Variations on a minibinder for a universal stress protein

The target was a universal stress protein from Amnibacterium: MTDEQRTGPRRAVVVGILPDQPLWVVQVAADYARSFDADLVCVAADATRYAYQELPDGTLLTAPIDPDLAASGPMFSEERLAEVGSVIAPSGVPWRMRELVGVAADALMRVADEEDALMIVVGARPGGFRGALRQVFTGSVALRLAHRQYRPVVVVPTAPEETDAALLADLG

The starting design was a 67-residue minibinder: SIREFLREHGLGLPNPDRPPTPDGLGVIIIMQPNPDDPDIYDVIVIKFNPKDPDEPPRISPVFKLRR

A model of the two together, with the target as the first chain:
Amino acid sequence: MTDEQRTGPRRAVVVGILPDQPLWVVQVAADYARSFDADLVCVAADATRYAYQELPDGTLLTAPIDPDLAASGPMFSEERLAEVGSVIAPSGVPWRMRELVGVAADALMRVADEEDALMIVVGARPGGFRGALRQVFTGSVALRLAHRQYRPVVVVPTAPEETDAALLADLG
Amino acid sequence: SIREFLREHGLGLPNPDRPPTPDGLGVIIIMQPNPDDPDIYDVIVIKFNPKDPDEPPRISPVFKLRR
Repeated sequence: MTDEQRTGPRRAVVVGILPDQPLWVVQVAADYARSFDADLVCVAADATRYAYQELPDGTLLTAPIDPDLAASGPMFSEERLAEVGSVIAPSGVPWRMRELVGVAADALMRVADEEDALMIVVGARPGGFRGALRQVFTGSVALRLAHRQYRPVVVVPTAPEETDAALLADLG
Repeated sequence: SIREFLREHGLGLPNPDRPPTPDGLGVIIIMQPNPDDPDIYDVIVIKFNPKDPDEPPRISPVFKLRR
């Protein structure tokens, strides 16, 4: 008689992350998750591998796309995961990591469906609103997601203090 | 609020069992915390027609939304 957690099923904010990129997007996504009383689910997609079989319990069997390259270990080292956790900790938001194989857009969509996500968050290269706006139309993950699913796709600029007031005025 | 903003643009809370937005447009949101006021988001909404790549996207003014 007890699926009685303190709250009902929580929705999620899904954020795409890569181990070699700045964690600013994770910090901002955690703030969004807090604002919506949601969990934060960090998704990392390993595009160097693919899934060739799914076991009855849902476990995926994977292999490298290029069999001549030795399989590497997890995408995130223990140290890098600790850094992700330290970026999220001030928000107080429950969070978890999901590592998937394949293309980032596919991984984000799958996790967003599984977690009943409110939104999908992705980062942008440095450049403020002007740079992020430009990047959207150059084959971005955000554009691919927006064509293939209906959850809001949120792009986080990596240099918020570099807001271009003239560009913003022209857009207004 | 951000929830009201999303509803206003036809983006209510996502539900896999619901039909797409009424206008059928794709939506991308560029959103960041305002550097001067942590209770405010700066937001741009981009709408585009996925069925017509030659149609220019519709880009909103910058909205300021209280968290």

All structures and binding outcomes here came from a model's assessment of each variant, not from measurement.

The first design changed the binder by I2L and I59L, and was predicted to be harmless. In the first helix, L2 kept the contact with target F36 and added Y32, while loop residue 59 lost target L171 and only grazed L133. The starting design remained the reference, the best so far.

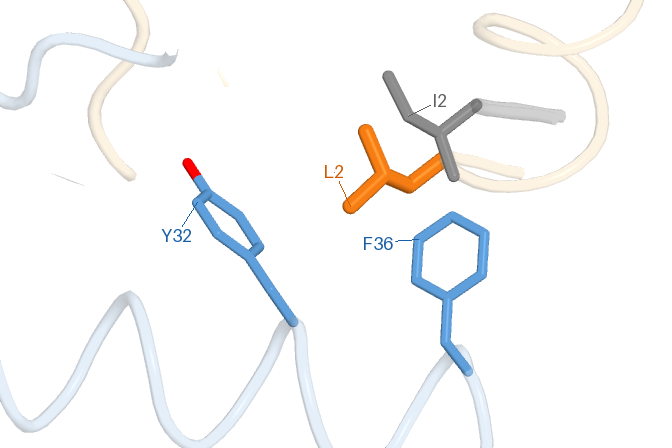
I2L is shown beside target Y32 and F36, with the old side chain gray, the new one orange and target residues blue. In every panel, a dashed line is a polar contact in that particular model; the description keeps to bonds found in a majority of the models.

With P16V and P50S, computed binding went down. Both prolines sat in loops, P16 brushing target D116, Y150 and R151, and P50 resting on target H147. The variant could not be placed reliably, so a loss of loop stiffness is only a possible explanation.

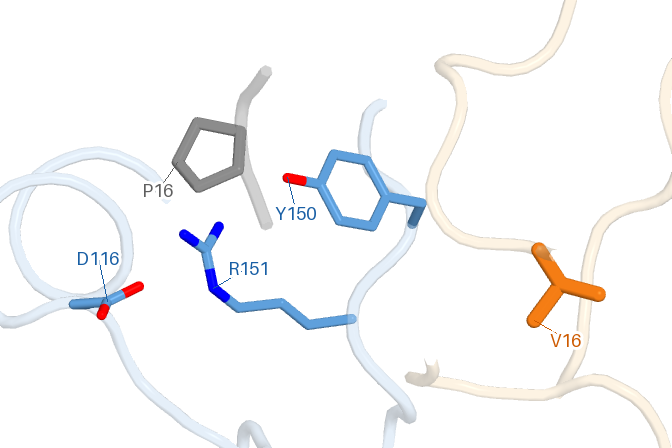
P16V is overlaid on the earlier design's pose, near target D116, Y150 and R151.

V43L, in the second strand, left the ranking about level. Valine and leucine both just skimmed target F129, so the extra carbon apparently found little to do.

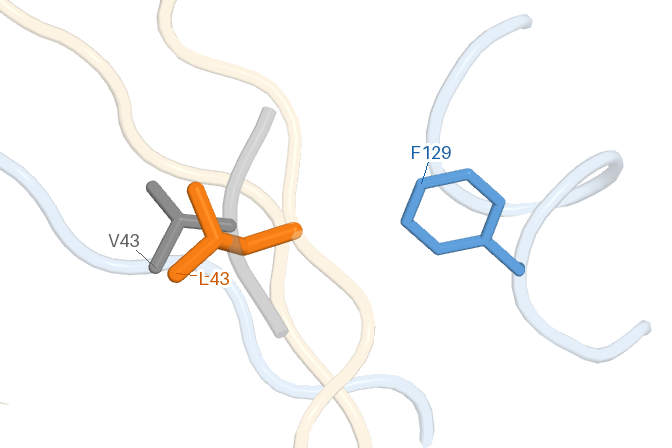
V43L is shown beside target F129.

L6Y with N15G made predicted binding far stronger. In the first helix, L6 had lacked a steady partner, whereas tyrosine lay against target Y32 and F36. Loop residue 15 stayed peripheral, grazing target Y150 and now R11. A ring meeting two aromatic neighbours is a plausible explanation, although glycine's flexibility may also have contributed. This design became the reference.

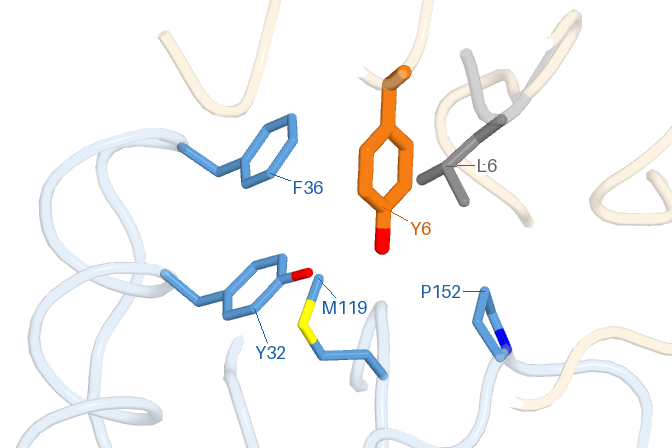
L6Y is shown among target Y32, F36, M119 and P152.

R3P was expected neither to help nor to hurt. The helix's arginine had touched target F36 and hydrogen-bonded to the backbone of S35. Proline touched both without that bond, which suggests it was dispensable. The reference kept arginine.

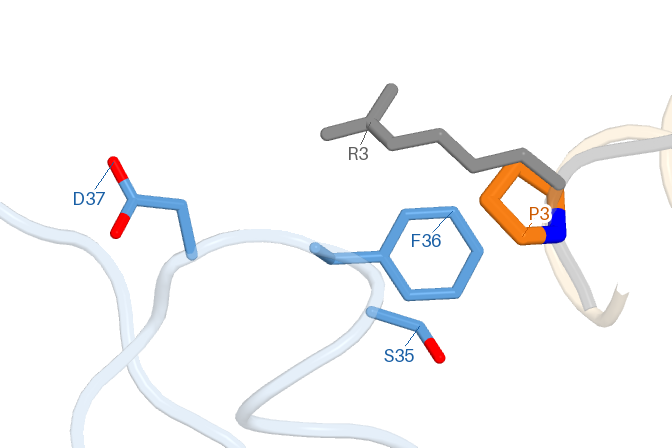
R3P appears beside target S35, F36 and D37.

M31Y with Q32W, both in the first strand, ranked worse. Tyrosine kept methionine's contacts with target V28, Y32 and the V155 backbone, and added V154. Tryptophan kept target P157 but lost F129, which binder I30 also lost. Two adjacent bulky rings may have unsettled the strand's fit.

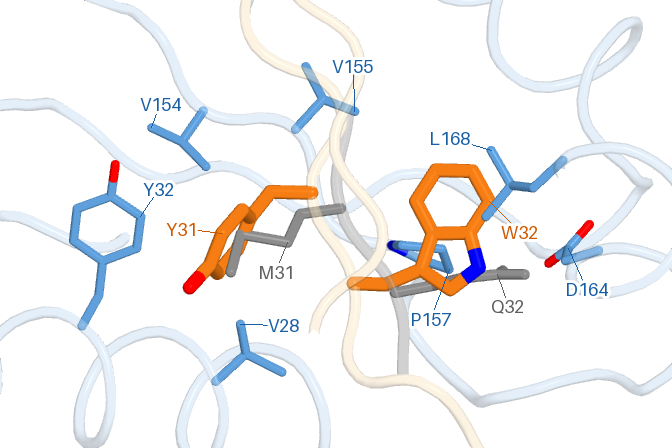
M31Y and Q32W appear with target V28, Y32, V154, V155 and P157.

Pairing Q32W with F48T was predicted to be harmful. This time tryptophan held target F129 and P157 and added G128, A159 and P160. In the second strand, however, F48 had rested on target A146 and H147, which the small, polar threonine hardly reached. Either change could have carried the cost.

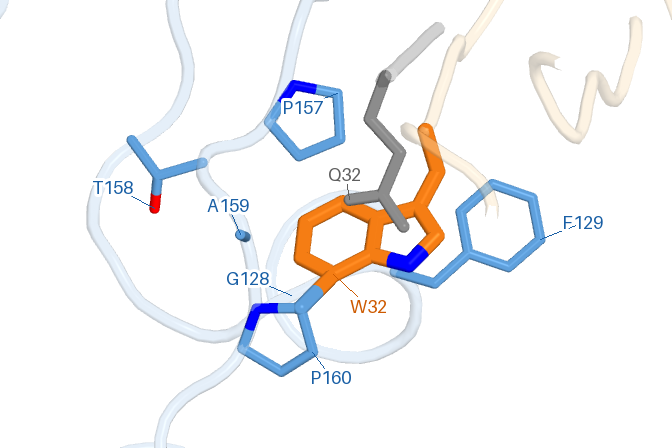
Q32W is shown with target G128, F129 and P157 through P160.

With M31R and F48Y, computed binding dropped sharply. Arginine retained methionine's partners, added target V154 and hydrogen-bonded to Y32, while the new tyrosine kept target A146 but lost H147. Placing a charge between the target's valines may have been costly, though the two changes were not separated.

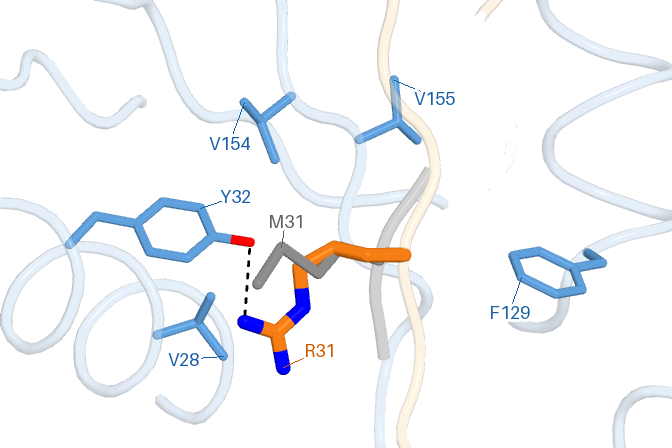
M31R appears among target V28, Y32, V154 and V155.

Y6L with M31L ranked far worse. Binder L6 still touched target F36 but no longer Y32, and binder L31 exchanged target V28 for V154. Binder Y41 also came away from target V28 and D31. The shorter, branched side chains seemed to cover this target helix less well.

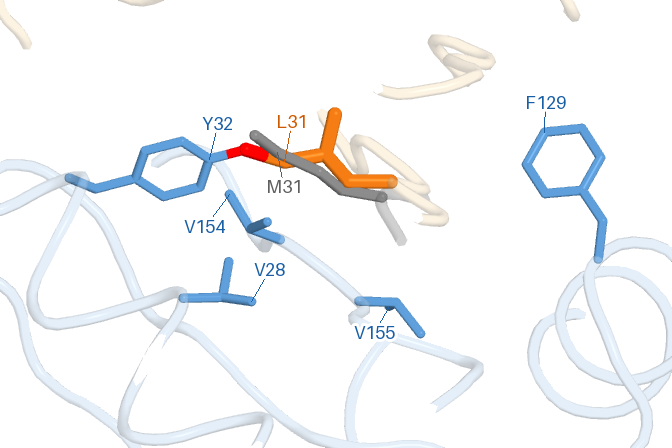
M31L is shown with target V28, Y32, V154 and V155.

R3K and Q32E together were predicted to be harmless. Lysine stayed on target F36 but lost the hydrogen bond to S35. Glutamate kept target F129 and P157, added G128 and hydrogen-bonded to the F129 backbone. Both resembled the residues they replaced, and neither was carried forward.

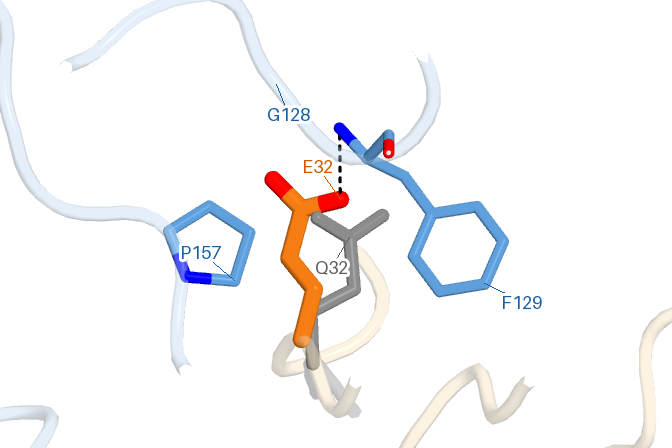
Q32E appears beside target G128, F129 and P157.

F48L left computed binding about where it was. Leucine kept target A146 and gave up H147, suggesting that a fairly large hydrophobic side chain sufficed without a ring. The reference was unchanged.

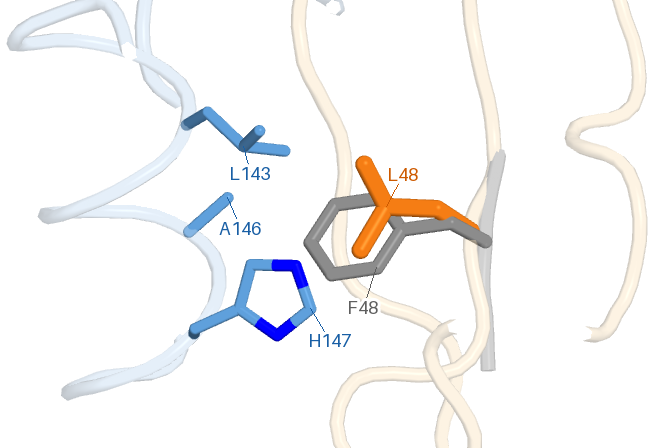
F48L is shown with target L143, A146 and H147.

I30V with P35A was predicted to be helpful. In the first strand, I30 had touched target F129, A132, L133 and P157, of which valine kept only F129. Loop residue 35 went from no steady contact to grazing target E161. These contacts do not explain the gain, though removing proline may have relaxed the loop. Both changes entered the reference.

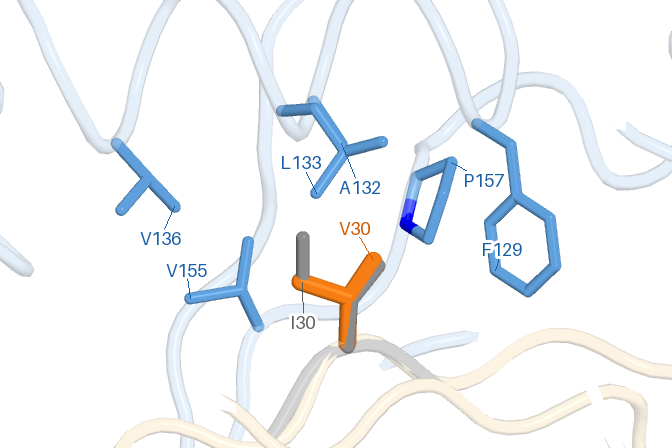
I30V appears among target F129, A132, L133 and P157.

I29K with I44M made predicted binding far weaker. Binder I29 had paired its backbone with target V153 and V155 and laid its side chain on V154, while binder I44 had touched target L133. The model found no dependable placement for the variant. A charge in that hydrophobic strand pairing is a likely culprit, but methionine cannot be cleared.

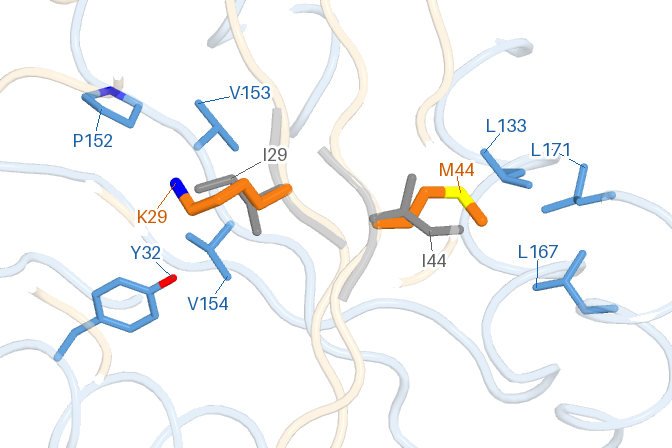
I29K and I44M are shown with target Y32, L133, P152, V153 and V154.

R3E with Y6L was expected to hurt greatly. Glutamate touched target S35 but lost the hydrogen bond there and the contact with F36, and leucine lost target Y32. Binder I2 also left target D31, S35 and F36, so the helix as a whole appeared to loosen.

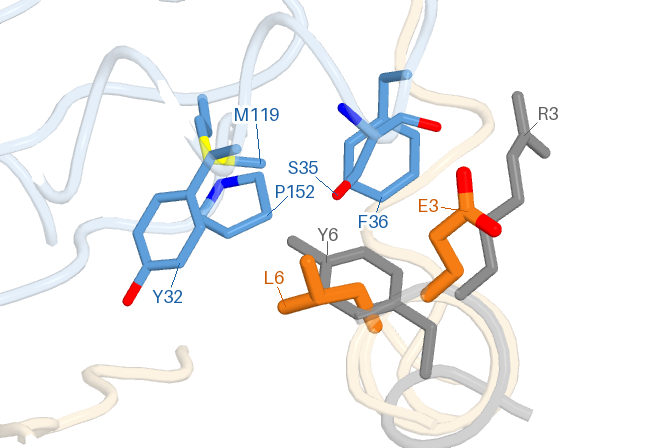
R3E and Y6L appear beside target Y32, S35 and F36.

D42A, in the second strand, ranked worse. Aspartate and alanine both lay against target F129, so the local contacts offer no explanation. Farther away, contacts shifted in both directions, including the loss of binder P14's backbone hydrogen bond to target R11.

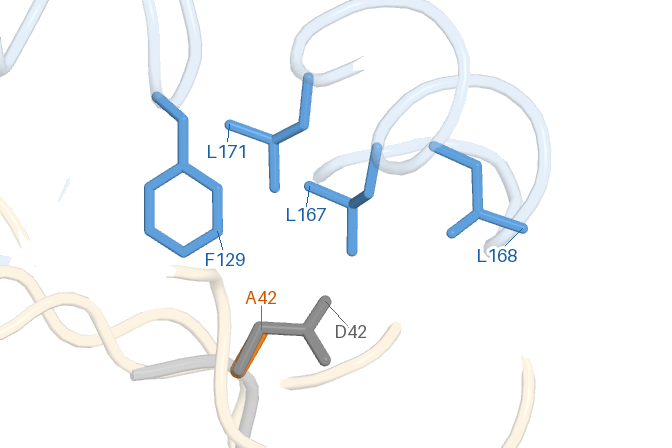
D42A is shown with target F129, L167, L168 and L171.

M31F and P61H sent computed binding steeply down. Phenylalanine kept target Y32, V154 and the backbone bond to V155, but lost V28. Loop residue 61 had no steady partner before or after. That points tentatively to a rigid ring fitting poorly at 31, although replacing proline could have acted indirectly.

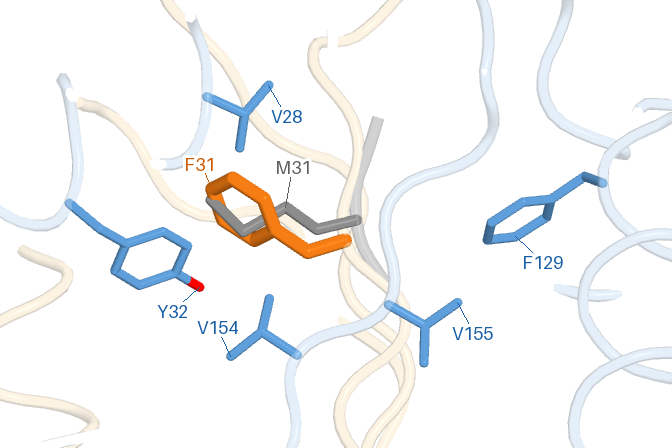
M31F appears among target V28, Y32, V154 and V155.

F5M with V30I ranked better and became the reference. The restored isoleucine reached beyond target F129 to A132, L133, V136 and P157, while helix residue 5 only brushed target Y32 in either form. Fuller packing of this hydrophobic patch is the likelier cause. It also hints that the earlier gain owed more to P35A than to valine, though no design isolated either.

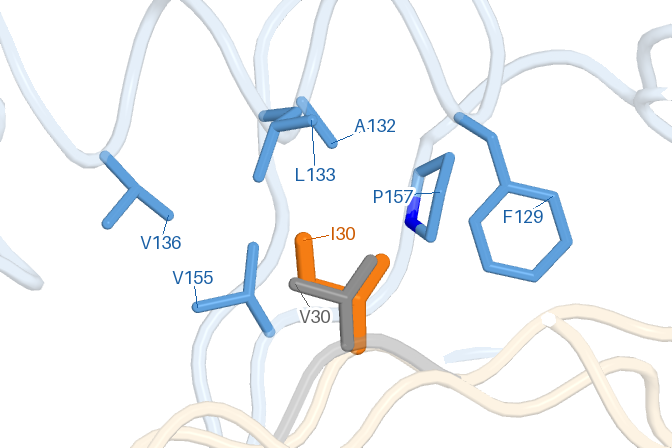
V30I is shown among target F129, A132, L133, V136 and P157.

With M31Q alone, computed binding went up, giving a new reference. Glutamine kept target V28, Y32 and the backbone bond to V155, gave up V154 and added a hydrogen bond to Y32. Arginine had made such a bond in a design that fared badly, so the advantage probably lay in offering it from a neutral, flexible side chain of about methionine's size. Nearby, binder M5 replaced Y6 against target Y32.

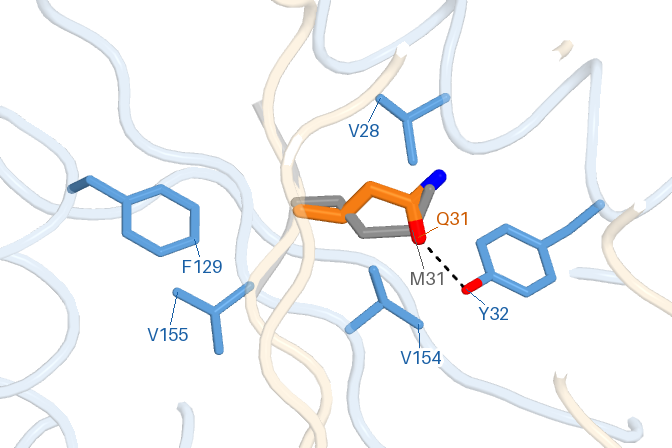
M31Q appears with target V28, Y32, V154 and V155.

Y6M with Y41K was predicted to be very harmful. Residue 6 moved from target F36 to P152. In the second strand, Y41 had hydrogen-bonded to target Q27 and D31 and leaned on V28 and D31, whereas lysine merely grazed target Y32. Both rings had engaged the same target helix, and either loss could have mattered.

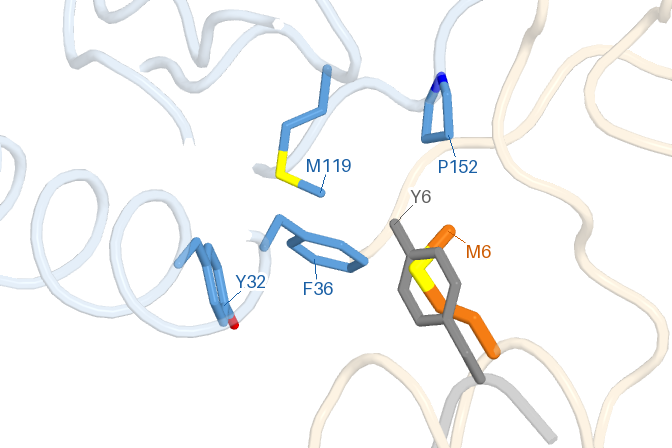
Y6M is shown among target Y32, F36, M119 and P152.

The best design overall was the one that introduced M31Q. It also carried F5M, L6Y, N15G and P35A, and ranked far better than the start, with a confidently predicted interface.

Its sequence was: SIREMYREHGLGLPGPDRPPTPDGLGVIIIQQPNADDPDIYDVIVIKFNPKDPDEPPRISPVFKLRR

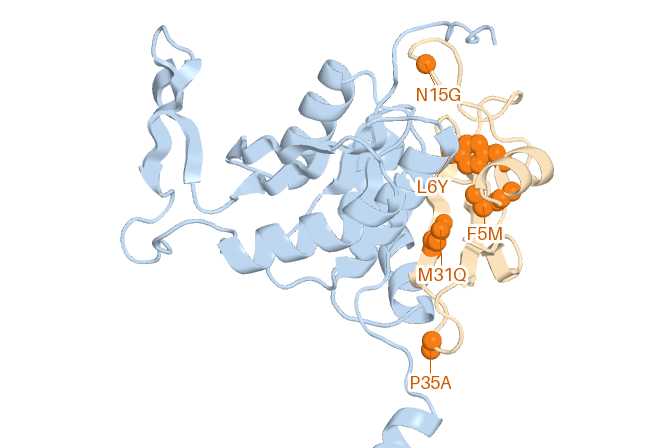
The whole final complex is shown with the target pale blue, the binder pale orange and side chains that differ from the start as orange spheres.

For this target, the predictions favored a binder strand whose backbone at positions 27, 29 and 31 paired with target V153 and V155. Along it, the best design had isoleucine at 29 against target V154, isoleucine at 30 in the hydrophobic patch around target F129, and slender, neutral glutamine at 31 bonding to target Y32. The predictions also favored tyrosines at binder positions 6 and 41, facing the target helix from Q27 to F36, although that evidence came from paired changes. Binder position 42 did better with aspartate than alanine, 48 accepted phenylalanine or leucine, and 2, 3, 43 and 59 tolerated conservative changes.

The predictions argued against lysine at 29, against rings, leucine or arginine at 31, against tryptophan at 32, and against giving up either tyrosine. Designs with threonine or tyrosine at 48, or without the loop prolines at 16 and 50, also ranked worse. Each of those cautions came from a design with two changes, so none fixes the blame on a single residue.